The starting design was a nanobody modelled against the GTP-dependent dephospho-CoA kinase of an Asgard archaeon. It lay across a strand and its neighbouring loops, making contact mostly through CDR2 and CDR3. The structures and all effects on binding described here are computed predictions, not measurements.

Target sequence: MKIVDFSDIGSYILPEDQRCYFKDPLDIVLTTAEEIEEFVNSIEESKEICKVITVGDESTRTLLEKNLIPDLAIIDELVKRKKVKVVDTTNFFEVKTTNPAGTIALEAWNTIKDVLKKDDIKIIIKITGEEDLLVLPVILETPYNSKVLYGQPNEGLVVVTVTEEMKIKVKNLIQKMVKINEN

Starting nanobody, numbered sequentially rather than by an antibody scheme: QVQLQESGGGLVQAGGSLRLSCAASGNIFNLNIMGWYRQAPGKERELVASILSEDIFSYADSVKGRFTISRDNAKNTVYLQMNSLKPEDTAVYYCAALLKTDGPVRSYGPSNMDYWGQGTQVTVSS

Predicted structure:
């Protein structure tokens, strides 16, 4: 069984009655500044980690403040009424795409797949819409032994180690969503 | 040993158009990413546009919708079509290139480019 073979790539909508399956953090949660500092130090010392990827403005800013530039960052465009700290994009090749709230859009998934083939520059994807569900296709498209970070509201910073087991878990989560035919 | 040659600059009235070209020659088989930067007098060099693939581009906010980057891989040439030009577009425009290497993933930006062209002047008069 090929975990990375996504004949199921496409557009998906998260139904209201399936949201409960998506509330738990996918992996280890860092809740303190000391835990975050220890994580950053471990990344800087390791030669075995393939990629470091952030999904969300807060996870991206957290690493940048520690002078750790992710290989790929996915953030949203600023919402007019949202007055949060701006992510510094200075070190990234900047790409834009769209991902409506509560969805995984095919356009966004293909962008993630295409940029992850580029393993020689740091890239930031700026999303029109919401980026939170995109953590799922990111995990599916990311090489093994990579770290994918995202924020969990009221819980902390989730650190996902990309393994075969994690890709199976993520595929099972996507199967709870409704695939949209775009023909 | 890559040479980048810009052409197509000049003087144009506001609202007008220019098309810049940058041809790459020399030892180009590791040539990966090409793009355009510009520098106005007294200002830092800034990104204008870069192309990662035929479907993936980066544009400065100030030029989005007016400028279009494209690449002809057979000719190793990148183009910048500049429409609706404004006096604030006046600058020296530089072609820049990044090689693909086997090293660590690199930051993207003007301090990290492997090669630069000599630049071509664009002057937009009001």
């Amino acid at each position: 069984m090929k975990i990375v073979d996504f004949s199921d790539i496409g557009s998906y909508i998260l139904p209201e009655d399936q949201r409960c399956y998506f509330k738990d953090p996918l992996d280890i949660v860092l809740t303190t500044a000391e835990e975050i500092e220890e994580f950053v130090n471990s990344i800087e010392e390791s030669k075995e980690i393939c990629k470091v990827i952030t999904v969300g403005d807060e996870s991206t800013r957290t690493l940048l403040e520690k002078n750790l530039i992710p290989d790929l960052a996915i953030i949203d465009e600023l919402v007019k009424r949202k007055k949060v700290k701006v992510v510094d994009t200075t070190n990234f090749f900047e790409v834009k795409t769209t991902n409506p709230a509560g969805t995984i859009a095919l356009e966004a998934w293909n962008t993630i797949k295409d940029v992850l083939k580029k393993d020689d520059i740091k890239i930031i994807i700026k999303i029109t819409g919401e980026e939170d569900l995109l953590v799922l296709p990111v995990i599916l498209e990311t090489p093994y032994n990579s770290k994918v970070l995202y924020g969990q509201p009221n819980e902390g910073l989730v650190v996902v180690t990309v393994t075969e087991e994690m890709k199976i878990k993520v595929k099972n989560l996507i199967q709870k969503m409704v695939k949209i035919n775009e023909n | 040993q890559v040479q980048l040659q810009e052409s197509g600059g000049g003087l144009v009235q506001a609202g007008g158009s220019l098309r810049l070209s940058c041809a790459a020659s020399g030892n180009i088989f590791n040539l990966n990413i090409m793009g355009w930067y510009r520098q106005a007098p007294g200002k830092e060099r800034e990104l204008v546009a870069s192309i990662l693939s035929e479907d993936i581009f980066s544009y400065a906010d100030s030029v989005k919708g007016r400028f279009t980057i494209s690449r002809d891989n057979a000719k190793n040439t990148v183009y910048l079509q500049m429409n609706s030009l404004k006096p604030e577009d006046t600058a020296v425009y530089y072609c820049a290139a990044l090689l693909k290497t086997d090293g660590p993933v690199r930051s993207y930006g003007p301090s990290n480019m492997d090669y630069w062209g000599q630049g071509t002047q664009v002057t937009v008069s009001s």

The binder's I33, S50, L52, S58 and Y108 gathered around the target's F93, while I33, L98, V105 and Y108 covered the target's I121. Each mutant was compared with the parent, the best design up to that point.

The first mutant was N32H/L52D/Y108W. N32 had hydrogen-bonded to the target's D120, L52 had rested on its F93 and K118, and Y108 had lain against its F92, F93 and I121. Predicted binding was greatly reduced, and no reliable pose emerged. A charge beside F93 or an oversized ring could have been responsible, but the edits could not be separated.

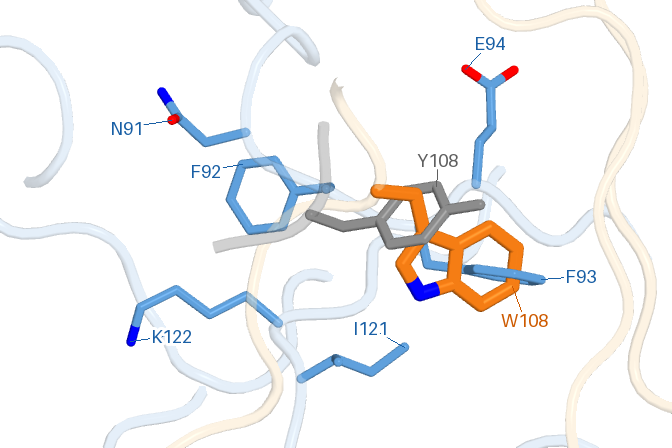
Y108W, overlaid on the parent's pose near the target's F92, F93 and I121, with the old side chain gray, the new one orange and target residues blue. Here and below, any dashes link polar atoms that lie close in one sampled model; the text counts only contacts that most of the models share.

Y108M changed only the tyrosine, which also made a backbone hydrogen bond to the target's N91. This mutant ranked far lower and had no dependable pose. A flexible methionine probably could not replace a flat ring on this hydrophobic patch.

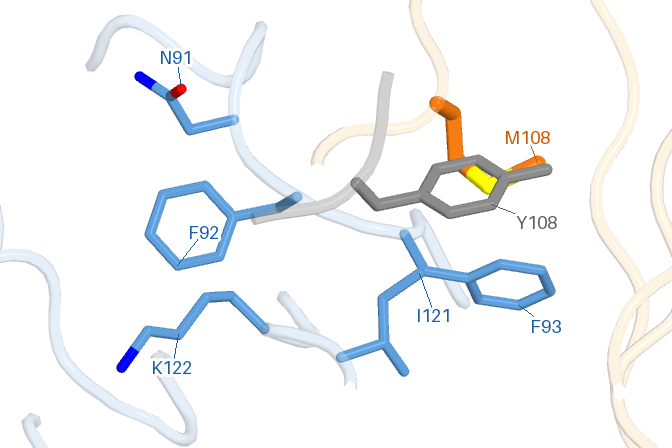
Y108M beside the target's F92, F93 and I121.

In CDR2, S58N replaced a serine that touched the target's F93 and hydrogen-bonded to the backbone of its E94. Predicted binding was essentially unchanged, and the serine stayed. Asparagine kept the bond and leaned on E94 instead of F93, apparently an even trade here.

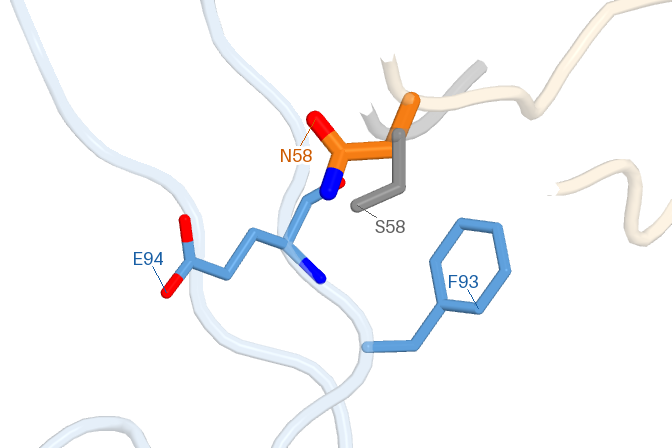
S58N with the target's F93 and E94.

K100N removed a CDR3 lysine that only grazed the target's D119 and D120. The edit was expected to hurt. Asparagine settled against D120 and the binder's S107 gained a hydrogen bond to the target's N91, neither of which explains the decline.

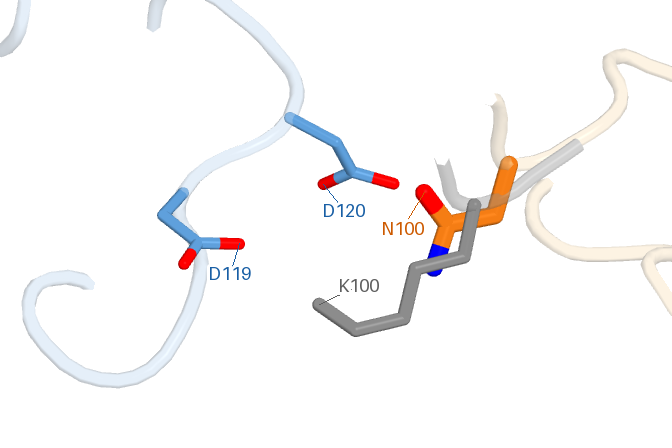
K100N near the target's D119 and D120.

K100F/R106K/Y108R altered the same lysine, the tyrosine on the hydrophobic patch, and an arginine whose backbone paired with the target's D120 and K122. It ranked far lower and could not be placed with confidence. Losing the tyrosine might have sufficed, given Y108M, although the other edits may have contributed.

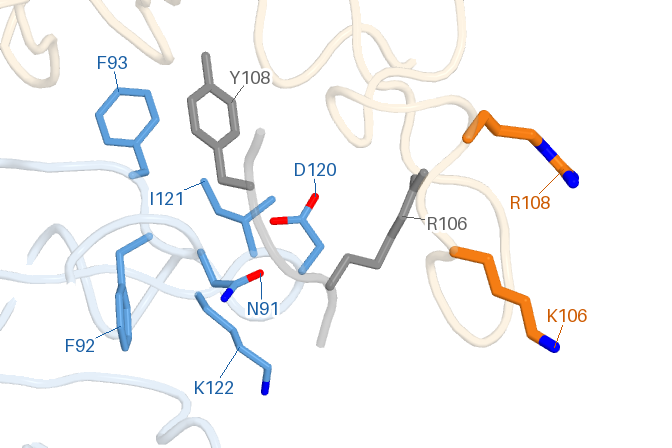
Y108R and R106K, overlaid on the parent's pose near the target's F92, F93, D120, I121 and K122.

S107N enlarged a serine lying against the target's N91. The ranking stayed about level, so the parent was retained. Asparagine added a hydrogen bond to N91, perhaps worth little because it merely replaced bonds to water.

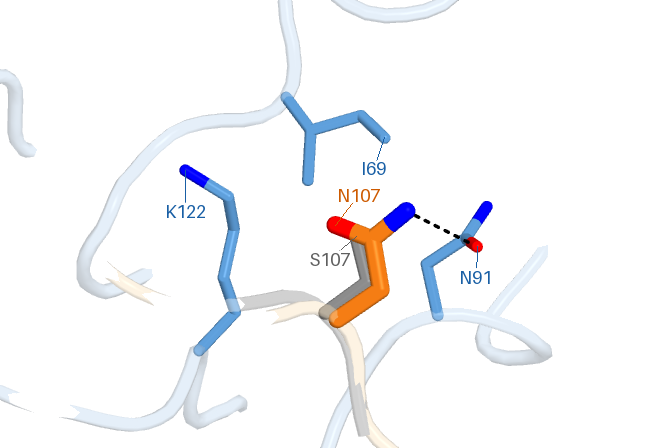
S107N with the target's I69, N91 and K122.

V105D placed a carboxylate where valine had touched the target's D71, I121 and K122. Predicted binding was reduced. Aspartate formed a salt bridge with the target's K51 and a hydrogen bond to the backbone of its D120, but also sat close to D71. Repulsion between the two acids probably outweighed the gains.

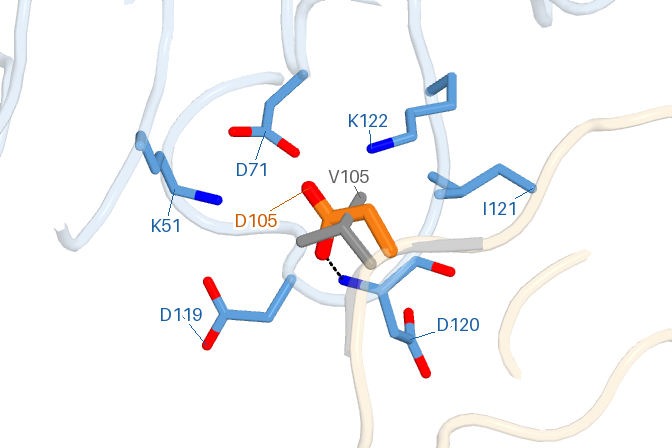
V105D among the target's K51, D71, D120, I121 and K122.

V105T exchanged one methyl group of that valine for a hydroxyl. The mutant ranked higher and became the parent. Threonine hydrogen-bonded to the target's D71 and K122 while remaining against I121, and the binder's S107 gained a bond to the target's N91. A neutral, valine-shaped side chain able to donate and accept hydrogen bonds seemed to suit this site between opposite charges.

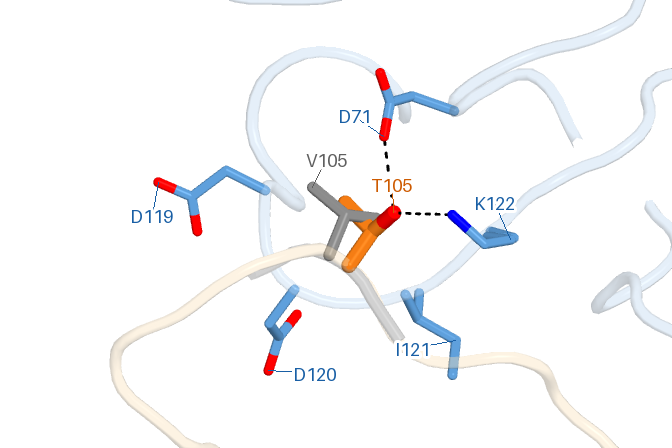
V105T with the target's D71, I121 and K122.

I33V shortened a CDR1 residue that, in this parent, touched the target's I121. Predicted binding hardly moved, and the edit was set aside. Valine reached both F93 and I121, but the binder's K100 lost a salt bridge that it had acquired with the target's D119. Gains and losses may have cancelled.

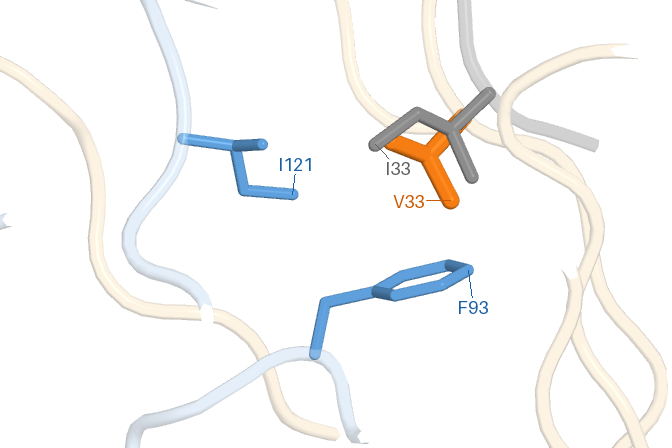
I33V against the target's F93 and I121.

G109N added a side chain at a CDR3 position with no consistent target contact. It ranked lower. Asparagine only brushed the target's T90, while the binder's K100, T105 and S107 lost polar bonds to the target's D119, K122 and N91, respectively. The loop had probably shifted with little in return.

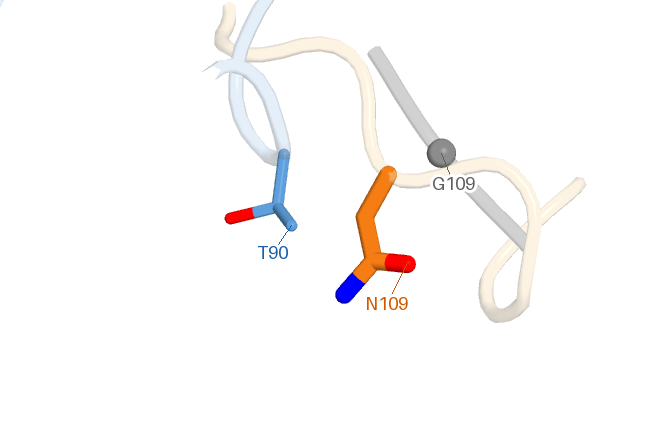
G109N near the target's T90.

I33V/P104K/G109N joined those two edits, at the isoleucine on the target's I121 and the unengaged glycine, with replacement of a proline that also lacked a steady contact. Predicted binding was improved, and all three edits passed into the new parent. V33 touched the target's F93 and I121, N109 now hydrogen-bonded to its N91, and K104 skimmed its D119 and D120. Removing the proline may have let the loop settle differently, but P104K was never tested alone, so the credit belonged to the combination.

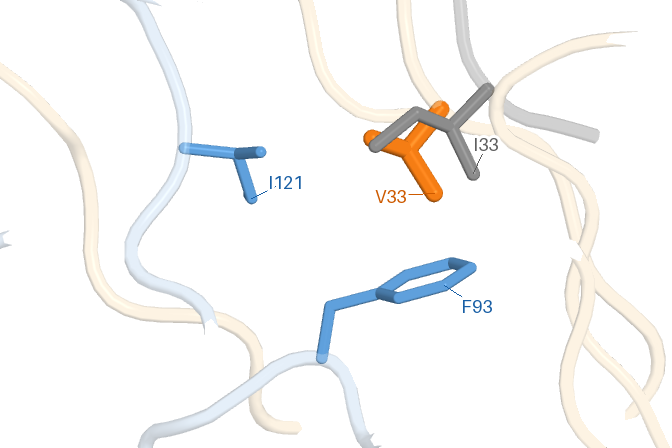
I33V, in the triple mutant, with the target's F93 and I121.

S58N was then made in this parent, where serine still met the target's F93 and the backbone of E94. This time it ranked far lower. Asparagine again traded F93 for E94, but the binder's N32 also lost its bond to the target's D120, L98 left the target's I121, and the binder's D55 approached the target's like-charged D114. The cost seemed to depend on how the rest of the interface adjusted.

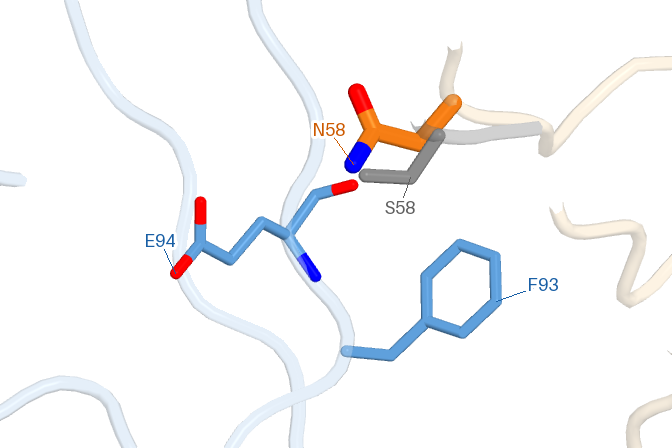
S58N in the newer parent, with the target's F93 and E94.

K100R kept the charge of a lysine now in faint contact with the target's D120. The edit was expected to hurt badly. Arginine formed a salt bridge with D120 but came near the target's positive K118, and the binder's N32 and N109 lost their hydrogen bonds. Since asparagine had also ranked lower, lysine's particular combination of charge and slender shape may have mattered.

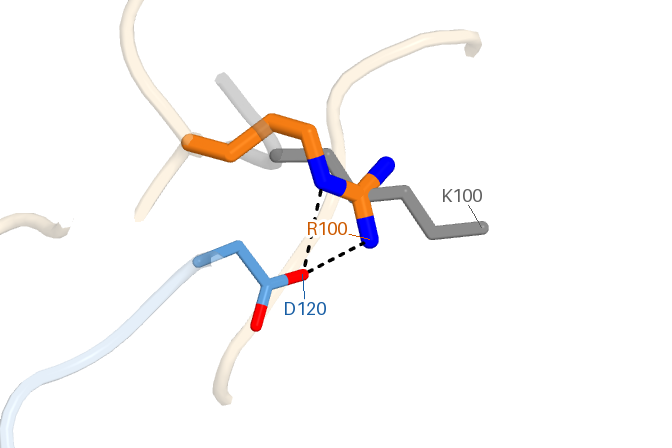
K100R beside the target's D120.

S53G/S58N/K100R combined the two preceding edits, beside the target's F93 and D120, with removal of a serine side chain at the fringe of its K118. Predicted binding was reduced, though less than with either of those edits alone. G53 made no lasting contact, N58 touched the target's F93 and E94, and R100 again paired with D120. The binder's D55 gained a salt bridge with the target's K118, possibly softening the loss, but V33 and L98 both left the target's I121.

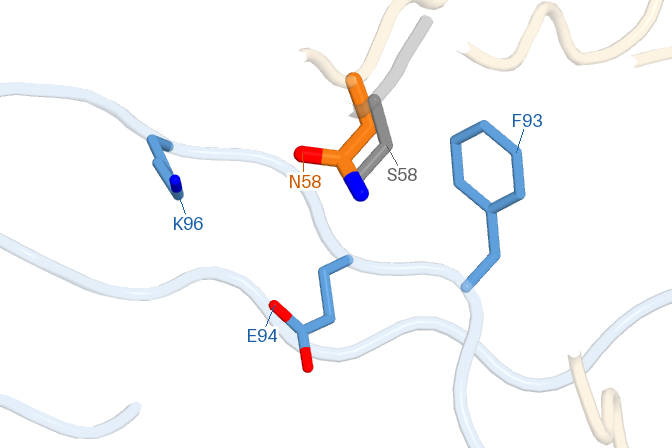
S58N, in the triple mutant, with the target's F93, E94 and K96.

R106T replaced the arginine that held the target's D120 and K122 through its backbone. The mutant ranked far lower. Those backbone bonds survived, yet the binder's N32 and L98 lost their contacts with the target's D120 and I121. A branched threonine may have altered the loop's shape, although its own contacts offered no explanation.

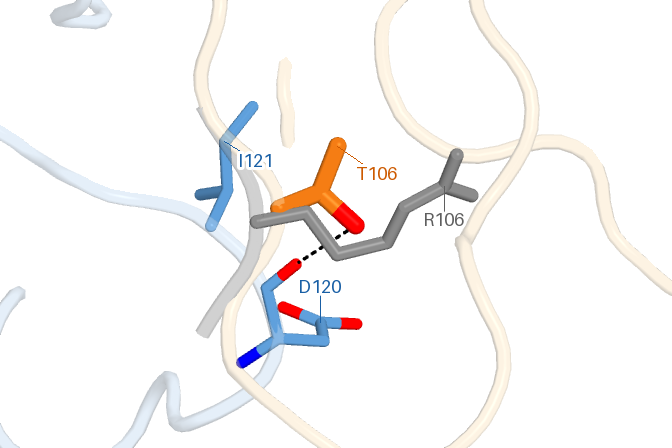
R106T near the target's D120 and I121.

N32L/D102R/P110K changed the asparagine bonded to the target's D120 and two CDR3 residues without stable target contacts. Predicted binding was about the same, and the parent stood. Leucine lay against the target's D120 and I121, while R102 and K110 remained unengaged. The N32 hydrogen bond thus appeared replaceable, at least in this combination.

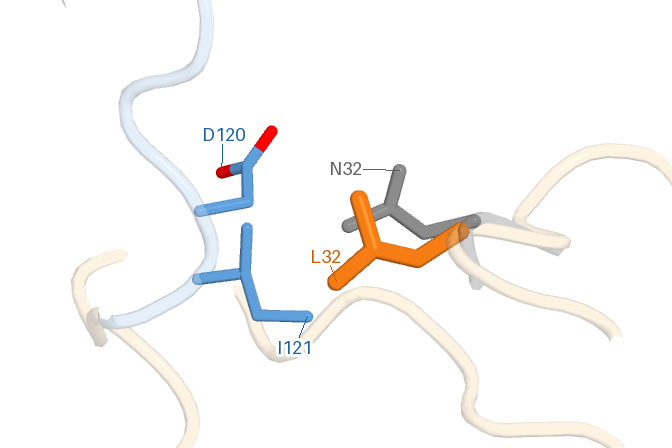
N32L with the target's D120 and I121.

The best design was I33V/P104K/V105T/G109N. It ranked far higher than the start, with an interface predicted at moderate confidence.

Final sequence: QVQLQESGGGLVQAGGSLRLSCAASGNIFNLNVMGWYRQAPGKERELVASILSEDIFSYADSVKGRFTISRDNAKNTVYLQMNSLKPEDTAVYYCAALLKTDGKTRSYNPSNMDYWGQGTQVTVSS

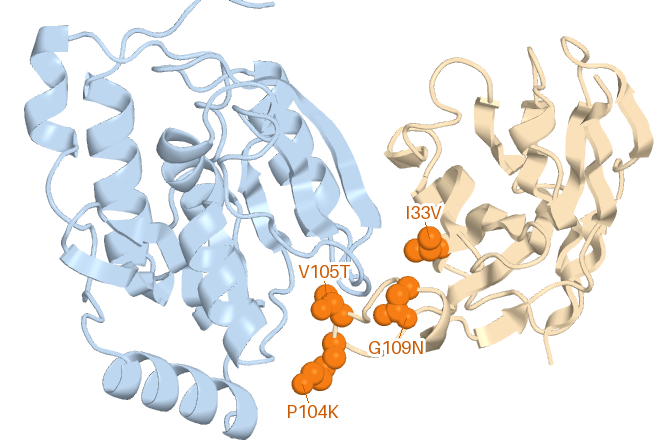
The final complex, with the target pale blue, the binder pale orange and the side chains that differ from the start as orange spheres.

For this target, the predictions favor covering its F93 and I121 with hydrophobic side chains, supplied by the binder's V33, L52, L98 and especially Y108. They favor CDR3 backbone pairing with the target's N91, D120 and K122, and a neutral threonine at binder position 105 between the target's D71 and K122. On the binder, S58, K100 and R106 are best retained, while N109, bonded to the target's N91, was favored only together with V33 and K104. The predictions argue against replacing Y108, placing an acid beside the target's D71, or adding a salt bridge at the expense of neighbouring contacts.